# Single mutations in a nanobody designed against MutT

The starting design is a 113-residue nanobody (VHH) that sits against a helix and neighbouring loops of the DNA mismatch repair protein MutT from Planctomycetales. All structures are computed, as is every verdict on whether a mutation strengthens, weakens or maintains binding.

Target sequence: MDSESIEKTCRFCPRCGREAEDQGCVPFRCTQCGFANFFGPVAAVGGLVTNQQGELLLVRRAREPGKGKWGLPGGFVDRDETIEQALSREVLEETNLHVSEATYLTSFPNLYDYAGVVSPVIDLFYLCHVIDQAAIQLADGELDSFMWVKPTPKHLSEMAFPSNRRAIERWLSGS

Starting nanobody: QVQLQESGGGLVQAGGSLRLSCAASGNGDIPYYMGWYRQAPGKEREFVAAIFHGDRTRYADSVKGRFTISRDNAKNTVYLQMNSLKPEDTAVYYCASILGRYWGQGTQVTVSS

This is the structural model for those sequences.
Amino acid sequence: MDSESIEKTCRFCPRCGREAEDQGCVPFRCTQCGFANFFGPVAAVGGLVTNQQGELLLVRRAREPGKGKWGLPGGFVDRDETIEQALSREVLEETNLHVSEATYLTSFPNLYDYAGVVSPVIDLFYLCHVIDQAAIQLADGELDSFMWVKPTPKHLSEMAFPSNRRAIERWLSGS
Amino acid sequence: QVQLQESGGGLVQAGGSLRLSCAASGNGDIPYYMGWYRQAPGKEREFVAAIFHGDRTRYADSVKGRFTISRDNAKNTVYLQMNSLKPEDTAVYYCASILGRYWGQGTQVTVSS
């Protein structure tokens, strides 16, 4: 089954229930009640966690989307959370690592395909140091493997998300 | 500069309870995301509990159901309520900011058989 963009799922106005006249438009605008949805990107964070040998932490996804492919530790920003708070929380939750310092590197757009619906995401990437890399312990059901590497083209080809690959490329070229 | 001060440690019999406190003070932004770590003699430091925005919390599997982390924002203080204590819980307990590098000096908890 083909995935569809989230704006194409809006068959009815979520406020008043009127049938959508221009399904798939961005923004959605209800002609009856004036409700609008701009389908703005969801914010997500990714951590480029490095060790003293200059190696990067890569983690392997244990669930969809991208099961069995590699990525950076991170996740969606919750409501009422700063980007830096989300970064430190996601790294701790997924890897048990305590972020001691984080510095903004770059951002890239991403598309997140879940349950056949594609949503826009903005991925925000931070360079991270942790206090004790030996404390790493992956969250069951979320991640199933990790490695510390100096990334190669093969590693980059196995990334679940192009945004993560591009962030790593930025780090390699700008550092 | 922010300082974290733990209190409430001590000696307790197995099955008992203790409440640890971590008061934050100093010149600077007081950390909001806070956690507890512990280190037993001869072992590595391990994560115990963290508190994030709202009521969002995370616990190590070994303490789930027995320990509760909470916060009093008016006092800039984080608490760890430790119930049903076991000899395996004996350790120095450290309060730490989850974002950043602030650590307390630790408080000893000793659980006797």
């Amino acid at each position: 089954m083909d995935s569809e963009s989230i704006e194409k799922t809006c068959r009815f106005c979520p406020r008043c229930g009127r049938e959508a006249e221009d399904q798939g438009c961005v923004p959605f605008r209800c002609t009856q009640c004036g409700f609008a949805n701009f389908f703005g990107p969801v914010a997500a964070v990714g951590g480029l966690v490095t060790n003293q040998q200059g190696e990067l932490l890569l983690v392997r996804r244990a669930r969809e989307p991208g099961k069995g492919k590699w990525g950076l530790p991170g996740g969606f920003v919750d409501r009422d959370e700063t980007i830096e708070q989300a970064l430190s929380r996601e790294v701790l939750e997924e890897t048990n690592l305590h972020v001691s310092e984080a510095t903004y590197l770059t951002s890239f757009p991403n598309l997140y395909d879940y349950a056949g619906v594609v949503s826009p995401v903005i991925d925000l990437f931070y360079l991270c140091h942790v206090i004790d890399q030996a404390a790493i312990q992956l969250a069951d059901g979320e991640l199933d493997s990790f490695m510390w590497v100096k990334p190669t083209p093969k590693h980059l080809s196995e990334m679940a998300f192009p945004s993560n690959r591009r962030a790593i490329e930025r780090w390699l070229s700008g550092s | 500069q922010v300082q974290l001060q733990e209190s409430g440690g001590g000696l307790v019999q197995a099955g008992g309870s203790l409440r640890l406190s971590c008061a934050a003070s100093g010149n600077g932004d007081i950390p909001y995301y806070m956690g507890w770590y512990r280190q037993a003699p001869g072992k590595e430091r391990e994560f115990v509990a963290a508190i994030f925005h709202g009521d969002r919390t995370r616990y190590a599997d070994s303490v789930k159901g027995r320990f509760t982390i909470s916060r009093d924002n008016a006092k800039n203080t984080v608490y760890l309520q430790m119930n049903s204590l076991k000899p395996e819980d004996t350790a120095v307990y450290y309060c730490a900011s989850i974002l950043g590098r602030y650590w307390g000096q630790g408080t000893q908890v000793t659980v006797s058989s």

Numbering is sequential along each chain and follows no antibody scheme. The binder's Y33, F47, F52, I98 and L99 cover a helical face of the target formed by E84, Q85, S88, R89 and L92. In CDR2, H53, R56 and R58 meet the target's acidic D78 and E93. The CDR3 backbone hydrogen-bonds to target H98 and V99, while framework residues Y37 and W103 rest against that histidine.

Each round compares one binder mutation with the reference, the best design up to that point.

## 1. G100S

Binder G100, in CDR3, uses its backbone to hydrogen-bond to target H98 and to the backbone of target V99. When G100S is introduced into the reference, predicted binding declines sharply. The variant cannot be placed on the target with confidence. This close backbone approach may leave no room for a side chain, or may need a conformation that only glycine adopts easily.

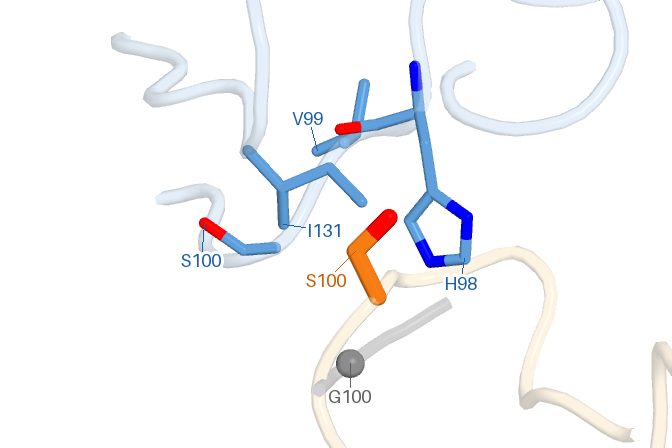
G100S laid onto the reference pose near target H98, V99, S100 and I131, with the old side chain in gray, the new one in orange and target residues in blue. In every panel, a dashed line is a polar contact in that particular model; the description keeps to bonds found in a majority of the models.

## 2. I98Q

Binder I98, also in CDR3, lies against target S88 and L92, and its backbone hydrogen-bonds to target H98. I98Q has little effect on predicted binding, and the reference is retained. The nanobody adopts a different pose, however, in which Q98 only grazes target R79 and D80. The tie therefore does not show that a polar amide can replace isoleucine against L92, since it compares two different arrangements.

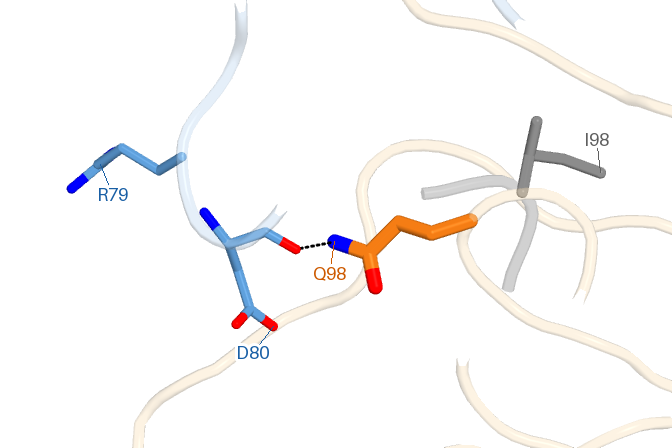
I98Q with the reference binder laid onto the variant's pose, showing target R79 and D80.

## 3. G100A

G100A places a single methyl group on the glycine whose backbone bonds to target H98 and V99. The variant shows greatly reduced binding in the prediction, and no reliable pose emerges. Alanine lacks serine's hydroxyl yet fares similarly, which suggests that the difficulty is having any side chain here.

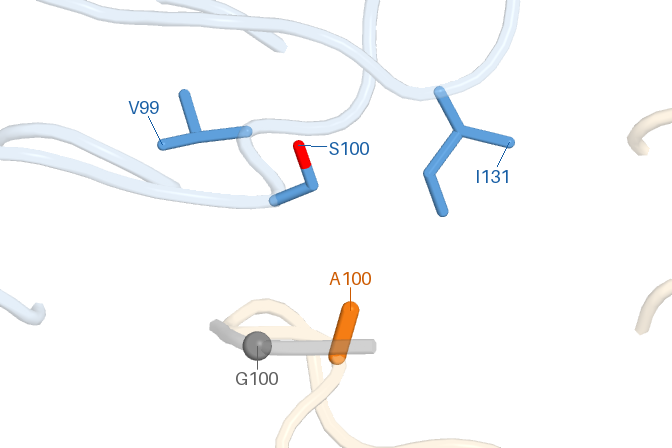
G100A beside target V99, S100 and I131.

## 4. H53Q

H53Q replaces a CDR2 histidine that both hydrogen-bonds to and leans on target D78, part of a strongly charged loop. Against the reference, the variant loses heavily on predicted affinity. Its placement is uncertain, so no new contacts can be assigned. Glutamine can donate a hydrogen bond too, so that ability alone seems insufficient, and its long side chain may fit poorly beside the loop.

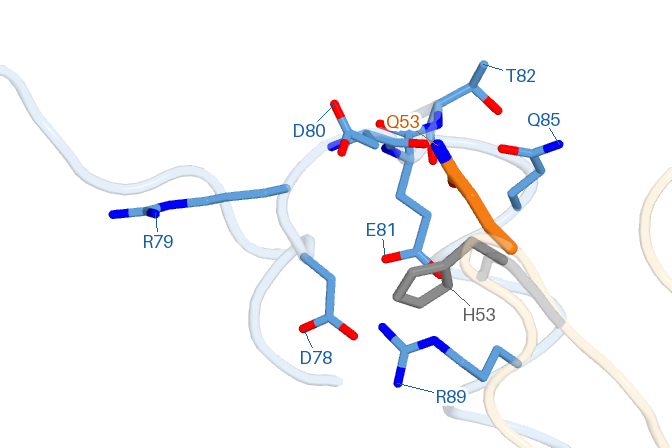
H53Q laid onto the reference pose, with target D78 to T82, Q85 and R89.

## 5. H53Y

H53Y exchanges the imidazole that contacts target D78 for a larger phenol ring. With this mutation in the reference, computed binding falls steeply, and again there is no dependable pose. Keeping a ring and a hydrogen-bond donor does not suffice, plausibly because tyrosine is too bulky for the space by the loop.

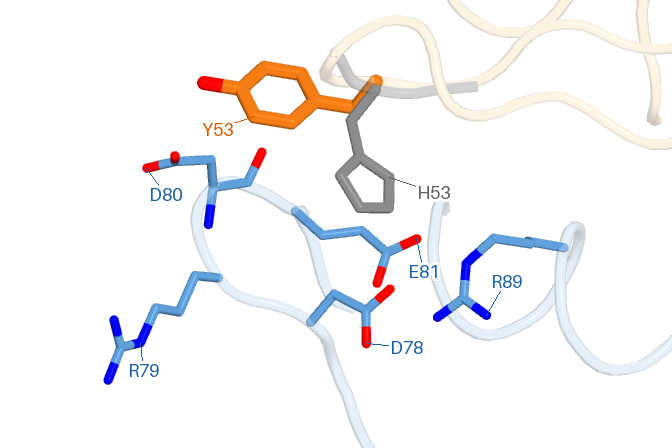
H53Y laid onto the reference pose, with target D78 to E81 and R89.

## 6. S97T

Binder S97, in CDR3, contacts the target through a backbone hydrogen bond to H98. S97T is predicted to weaken binding severely, leaving the complex without a well-defined arrangement. The contacts do not explain this, as threonine has the same backbone groups. One possibility is that its branched side chain disturbs the shape of CDR3.

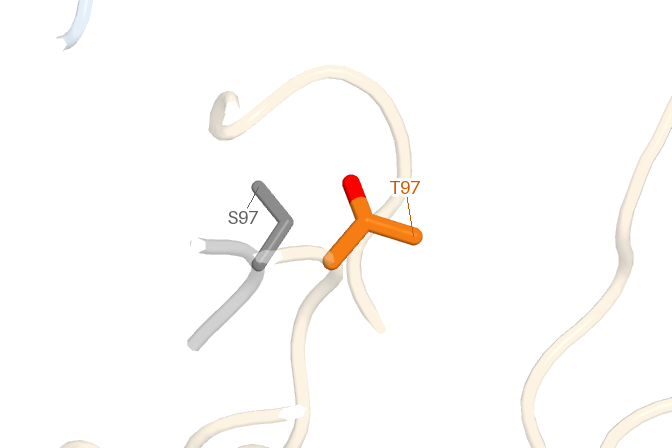
S97T, with no target residue close enough to be drawn.

## 7. Y33A

Binder Y33, in CDR1, hydrogen-bonds to target E81 and lies across E81, Q85 and R89. The Y33A variant shows far poorer modelled binding and has no trustworthy pose. Alanine removes both the ring and the hydroxyl, so the loss could reflect missing packing, the missing hydrogen bond or both.

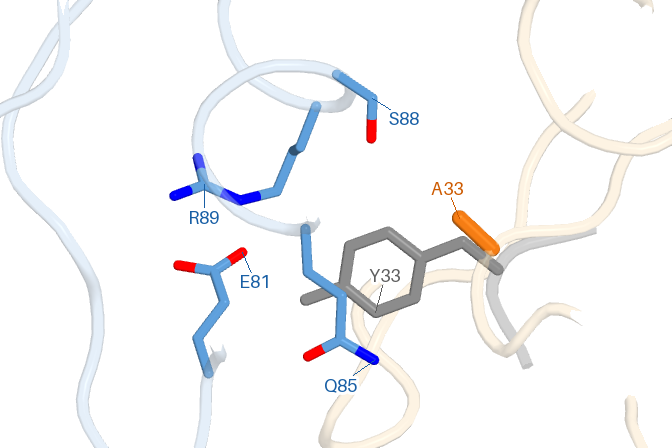
Y33A laid onto the reference pose, facing target E81, Q85, S88 and R89.

## 8. H53S

H53S puts a short polar side chain in place of the histidine that bonds to and packs against target D78. Compared with the reference, the variant wins on predicted affinity, and it becomes the new reference. S53 gives up the D78 contacts and only brushes target R79, D80 and E81, so the histidine's hydrogen bond is dispensable. Taken with the glutamine and tyrosine results, this suggests that a small residue lets CDR2 settle more comfortably beside the loop.

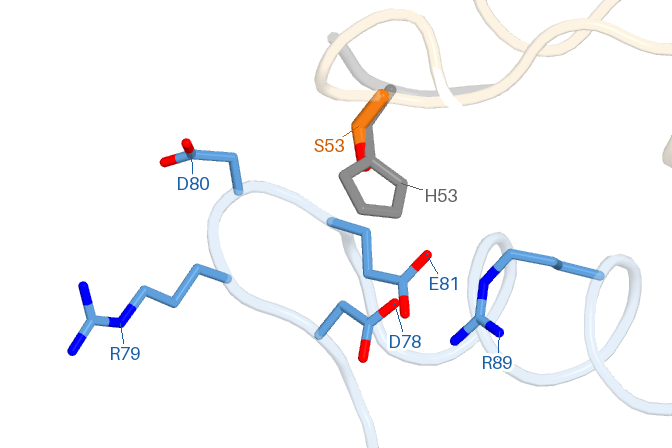
H53S next to target D78 to E81 and R89.

## 9. Y33G

In the reference, now carrying H53S, Y33 still bonds to target E81 and covers E81, Q85 and R89. When Y33G is introduced, predicted binding drops drastically, and the nanobody has no clear placement. Like alanine, glycine presumably leaves this patch uncovered and E81 without its partner. It may also loosen CDR1.

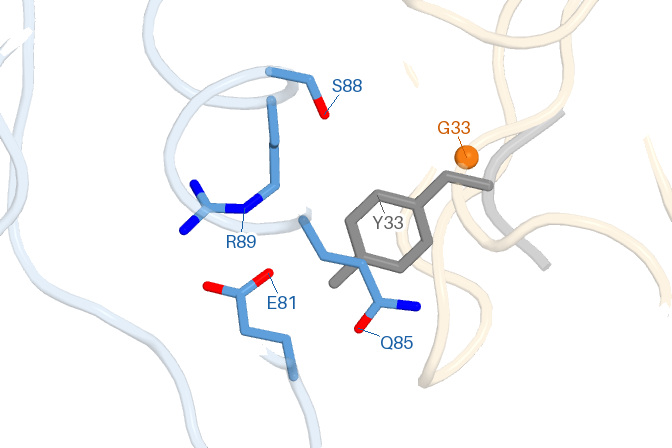
Y33G laid onto the reference pose, facing target E81, Q85, S88 and R89.

## 10. G100F

G100F installs a large aromatic group where the binder's backbone meets target H98 and V99. The mutation greatly weakens computed binding and yields no credible pose. Small polar, small nonpolar and large nonpolar replacements all behave alike, supporting the inference that this backbone contact needs glycine.

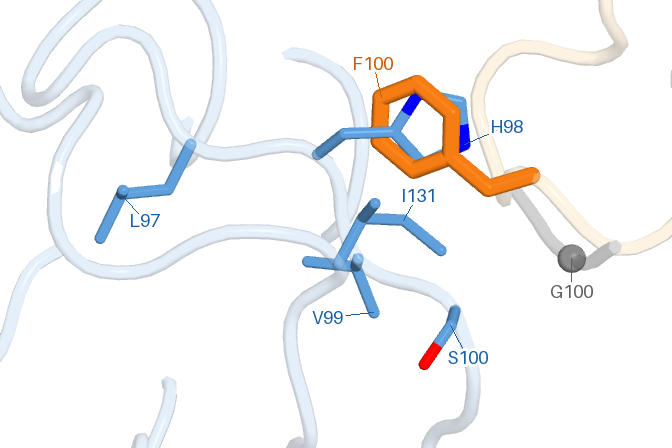
G100F laid onto the reference pose, with target L97 to S100 and I131.

## 11. I98T

I98T shortens the side chain resting on target S88 and L92 and gives it a hydroxyl, while keeping its branching. The variant shows much lower predicted binding, with no settled pose. Threonine probably offers L92 too little nonpolar surface. Glutamine tied only in a different pose, so neither polar replacement is seen to preserve the original arrangement.

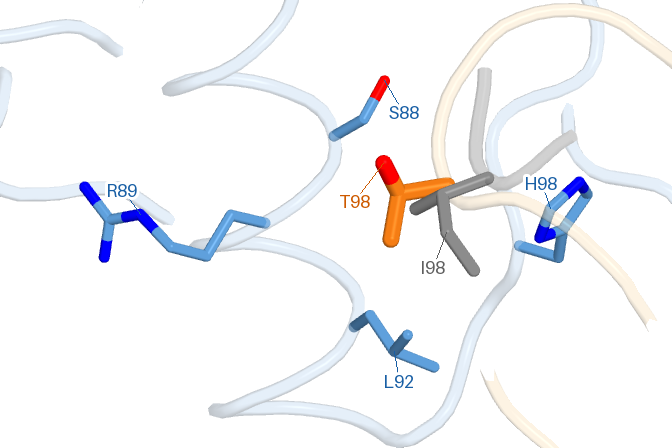
I98T with target S88, R89, L92 and H98.

## 12. Y32N

Y32N alters a CDR1 tyrosine that makes only glancing contact with target Q85. Against the reference, the variant loses by a wide margin on predicted affinity and cannot be positioned reliably. So slight a contact does not account for the result. The ring may instead support the binder's own loops, including the neighbouring Y33.

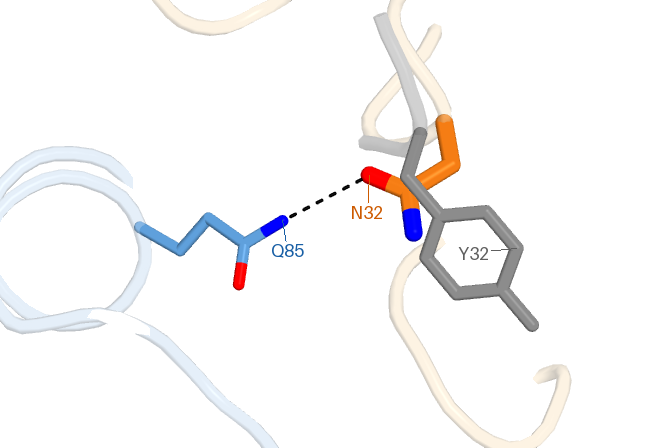
Y32N near target Q85.

## 13. R58G

Binder R58, in CDR2, packs against target E93, though in the current reference it lacks the hydrogen bond it initially made to that residue's backbone. On introducing R58G, modelled binding deteriorates markedly, and no convincing pose remains. Glycine has nothing to lay against E93 and may also make this part of the binder too flexible.

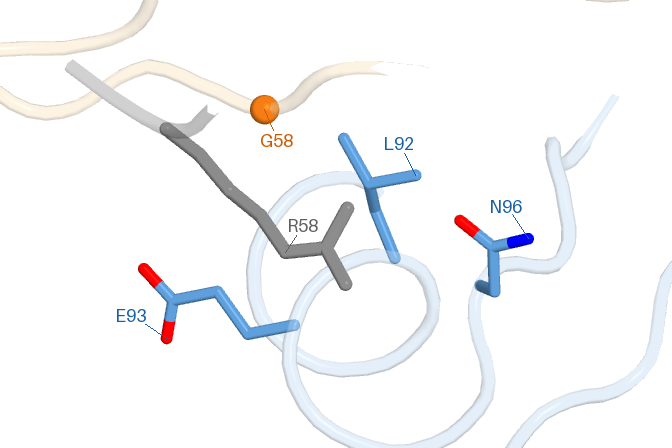
R58G with target L92, E93 and N96.

## 14. R58H

R58H swaps the long, positively charged arginine lying on target E93 for a compact, mostly neutral ring. The mutation is predicted to improve binding greatly and is carried forward alongside H53S. H58 also packs on E93, so the contacts alone do not explain the gain. Histidine may supply the surface that glycine lacks with less flexibility than arginine. A full positive charge appears unnecessary, perhaps because binder R56 already forms a salt bridge with E93.

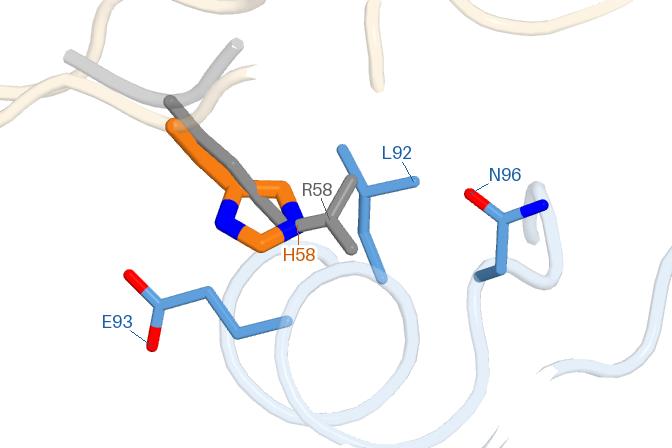
R58H with target L92, E93 and N96.

## 15. Y33F

Y33F removes only the hydroxyl from the tyrosine that hydrogen-bonds to target E81 and packs on E81, Q85 and R89. The variant shows strongly reduced binding in the prediction, and the reference stands. F33 keeps all three packing partners, and binder S53 gains contact with target D80, but the hydrogen bond to E81 is gone. That bond is thus likely to be important, consistent with the alanine and glycine variants, which also lack the hydroxyl.

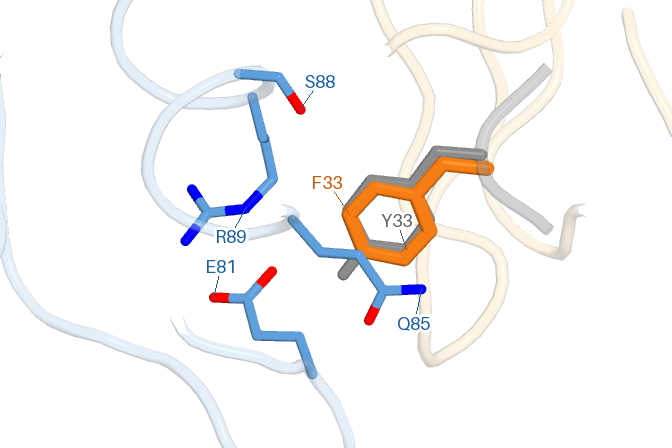
Y33F facing target E81, Q85, S88 and R89.

## The final design

The best design carries H53S and R58H. Its predicted binding is far better than that of the start, and its interface is modelled with confidence.

Final nanobody: QVQLQESGGGLVQAGGSLRLSCAASGNGDIPYYMGWYRQAPGKEREFVAAIFSGDRTHYADSVKGRFTISRDNAKNTVYLQMNSLKPEDTAVYYCASILGRYWGQGTQVTVSS

Some unmutated binder residues also have different contacts from the start. F52 reaches target E93, L99 reaches target V99, and R101 hydrogen-bonds to target S100 and packs on S100 and I131, while W103 no longer packs on I131.

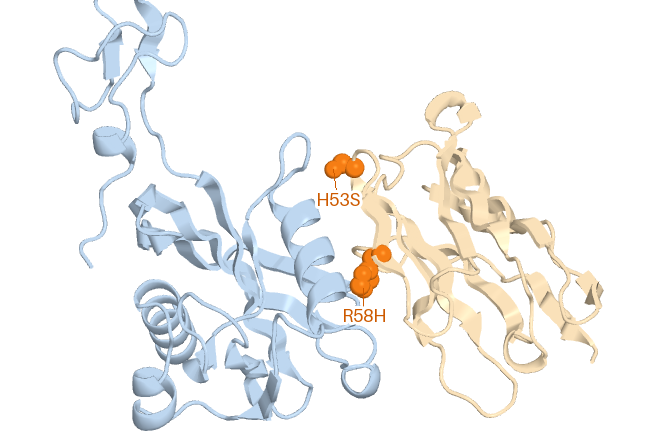
The whole final complex, with the target in pale blue, the binder in pale orange and the side chains that differ from the start as orange spheres.

## What the predictions favor

Along the target helix, the predictions favor a tyrosine at binder position 33, with its ring over Q85 and R89 and its hydroxyl bonded to E81. Target L92 is covered by nonpolar side chains, namely the binder's F47, F52 and I98, of which only I98 was varied. At target H98 and V99, the interface relies on CDR3 backbone hydrogen bonds, and the predictions favor keeping binder S97 and G100.

Near the target's acidic residues, fit appears to matter more than the number of polar contacts. A small serine is preferred at binder position 53, beside the D78 loop, and a histidine at 58, against E93. Binder R56 bridges D78 and E93, though its contribution is untested.

The changes to avoid are a side chain at binder position 100, threonine at 97 or 98, long or bulky replacements at 53, glycine at 58 and loss of the Y33 hydroxyl. Binder Y32 is also best retained, since replacing it with asparagine is predicted to be costly despite its slight contact with the target.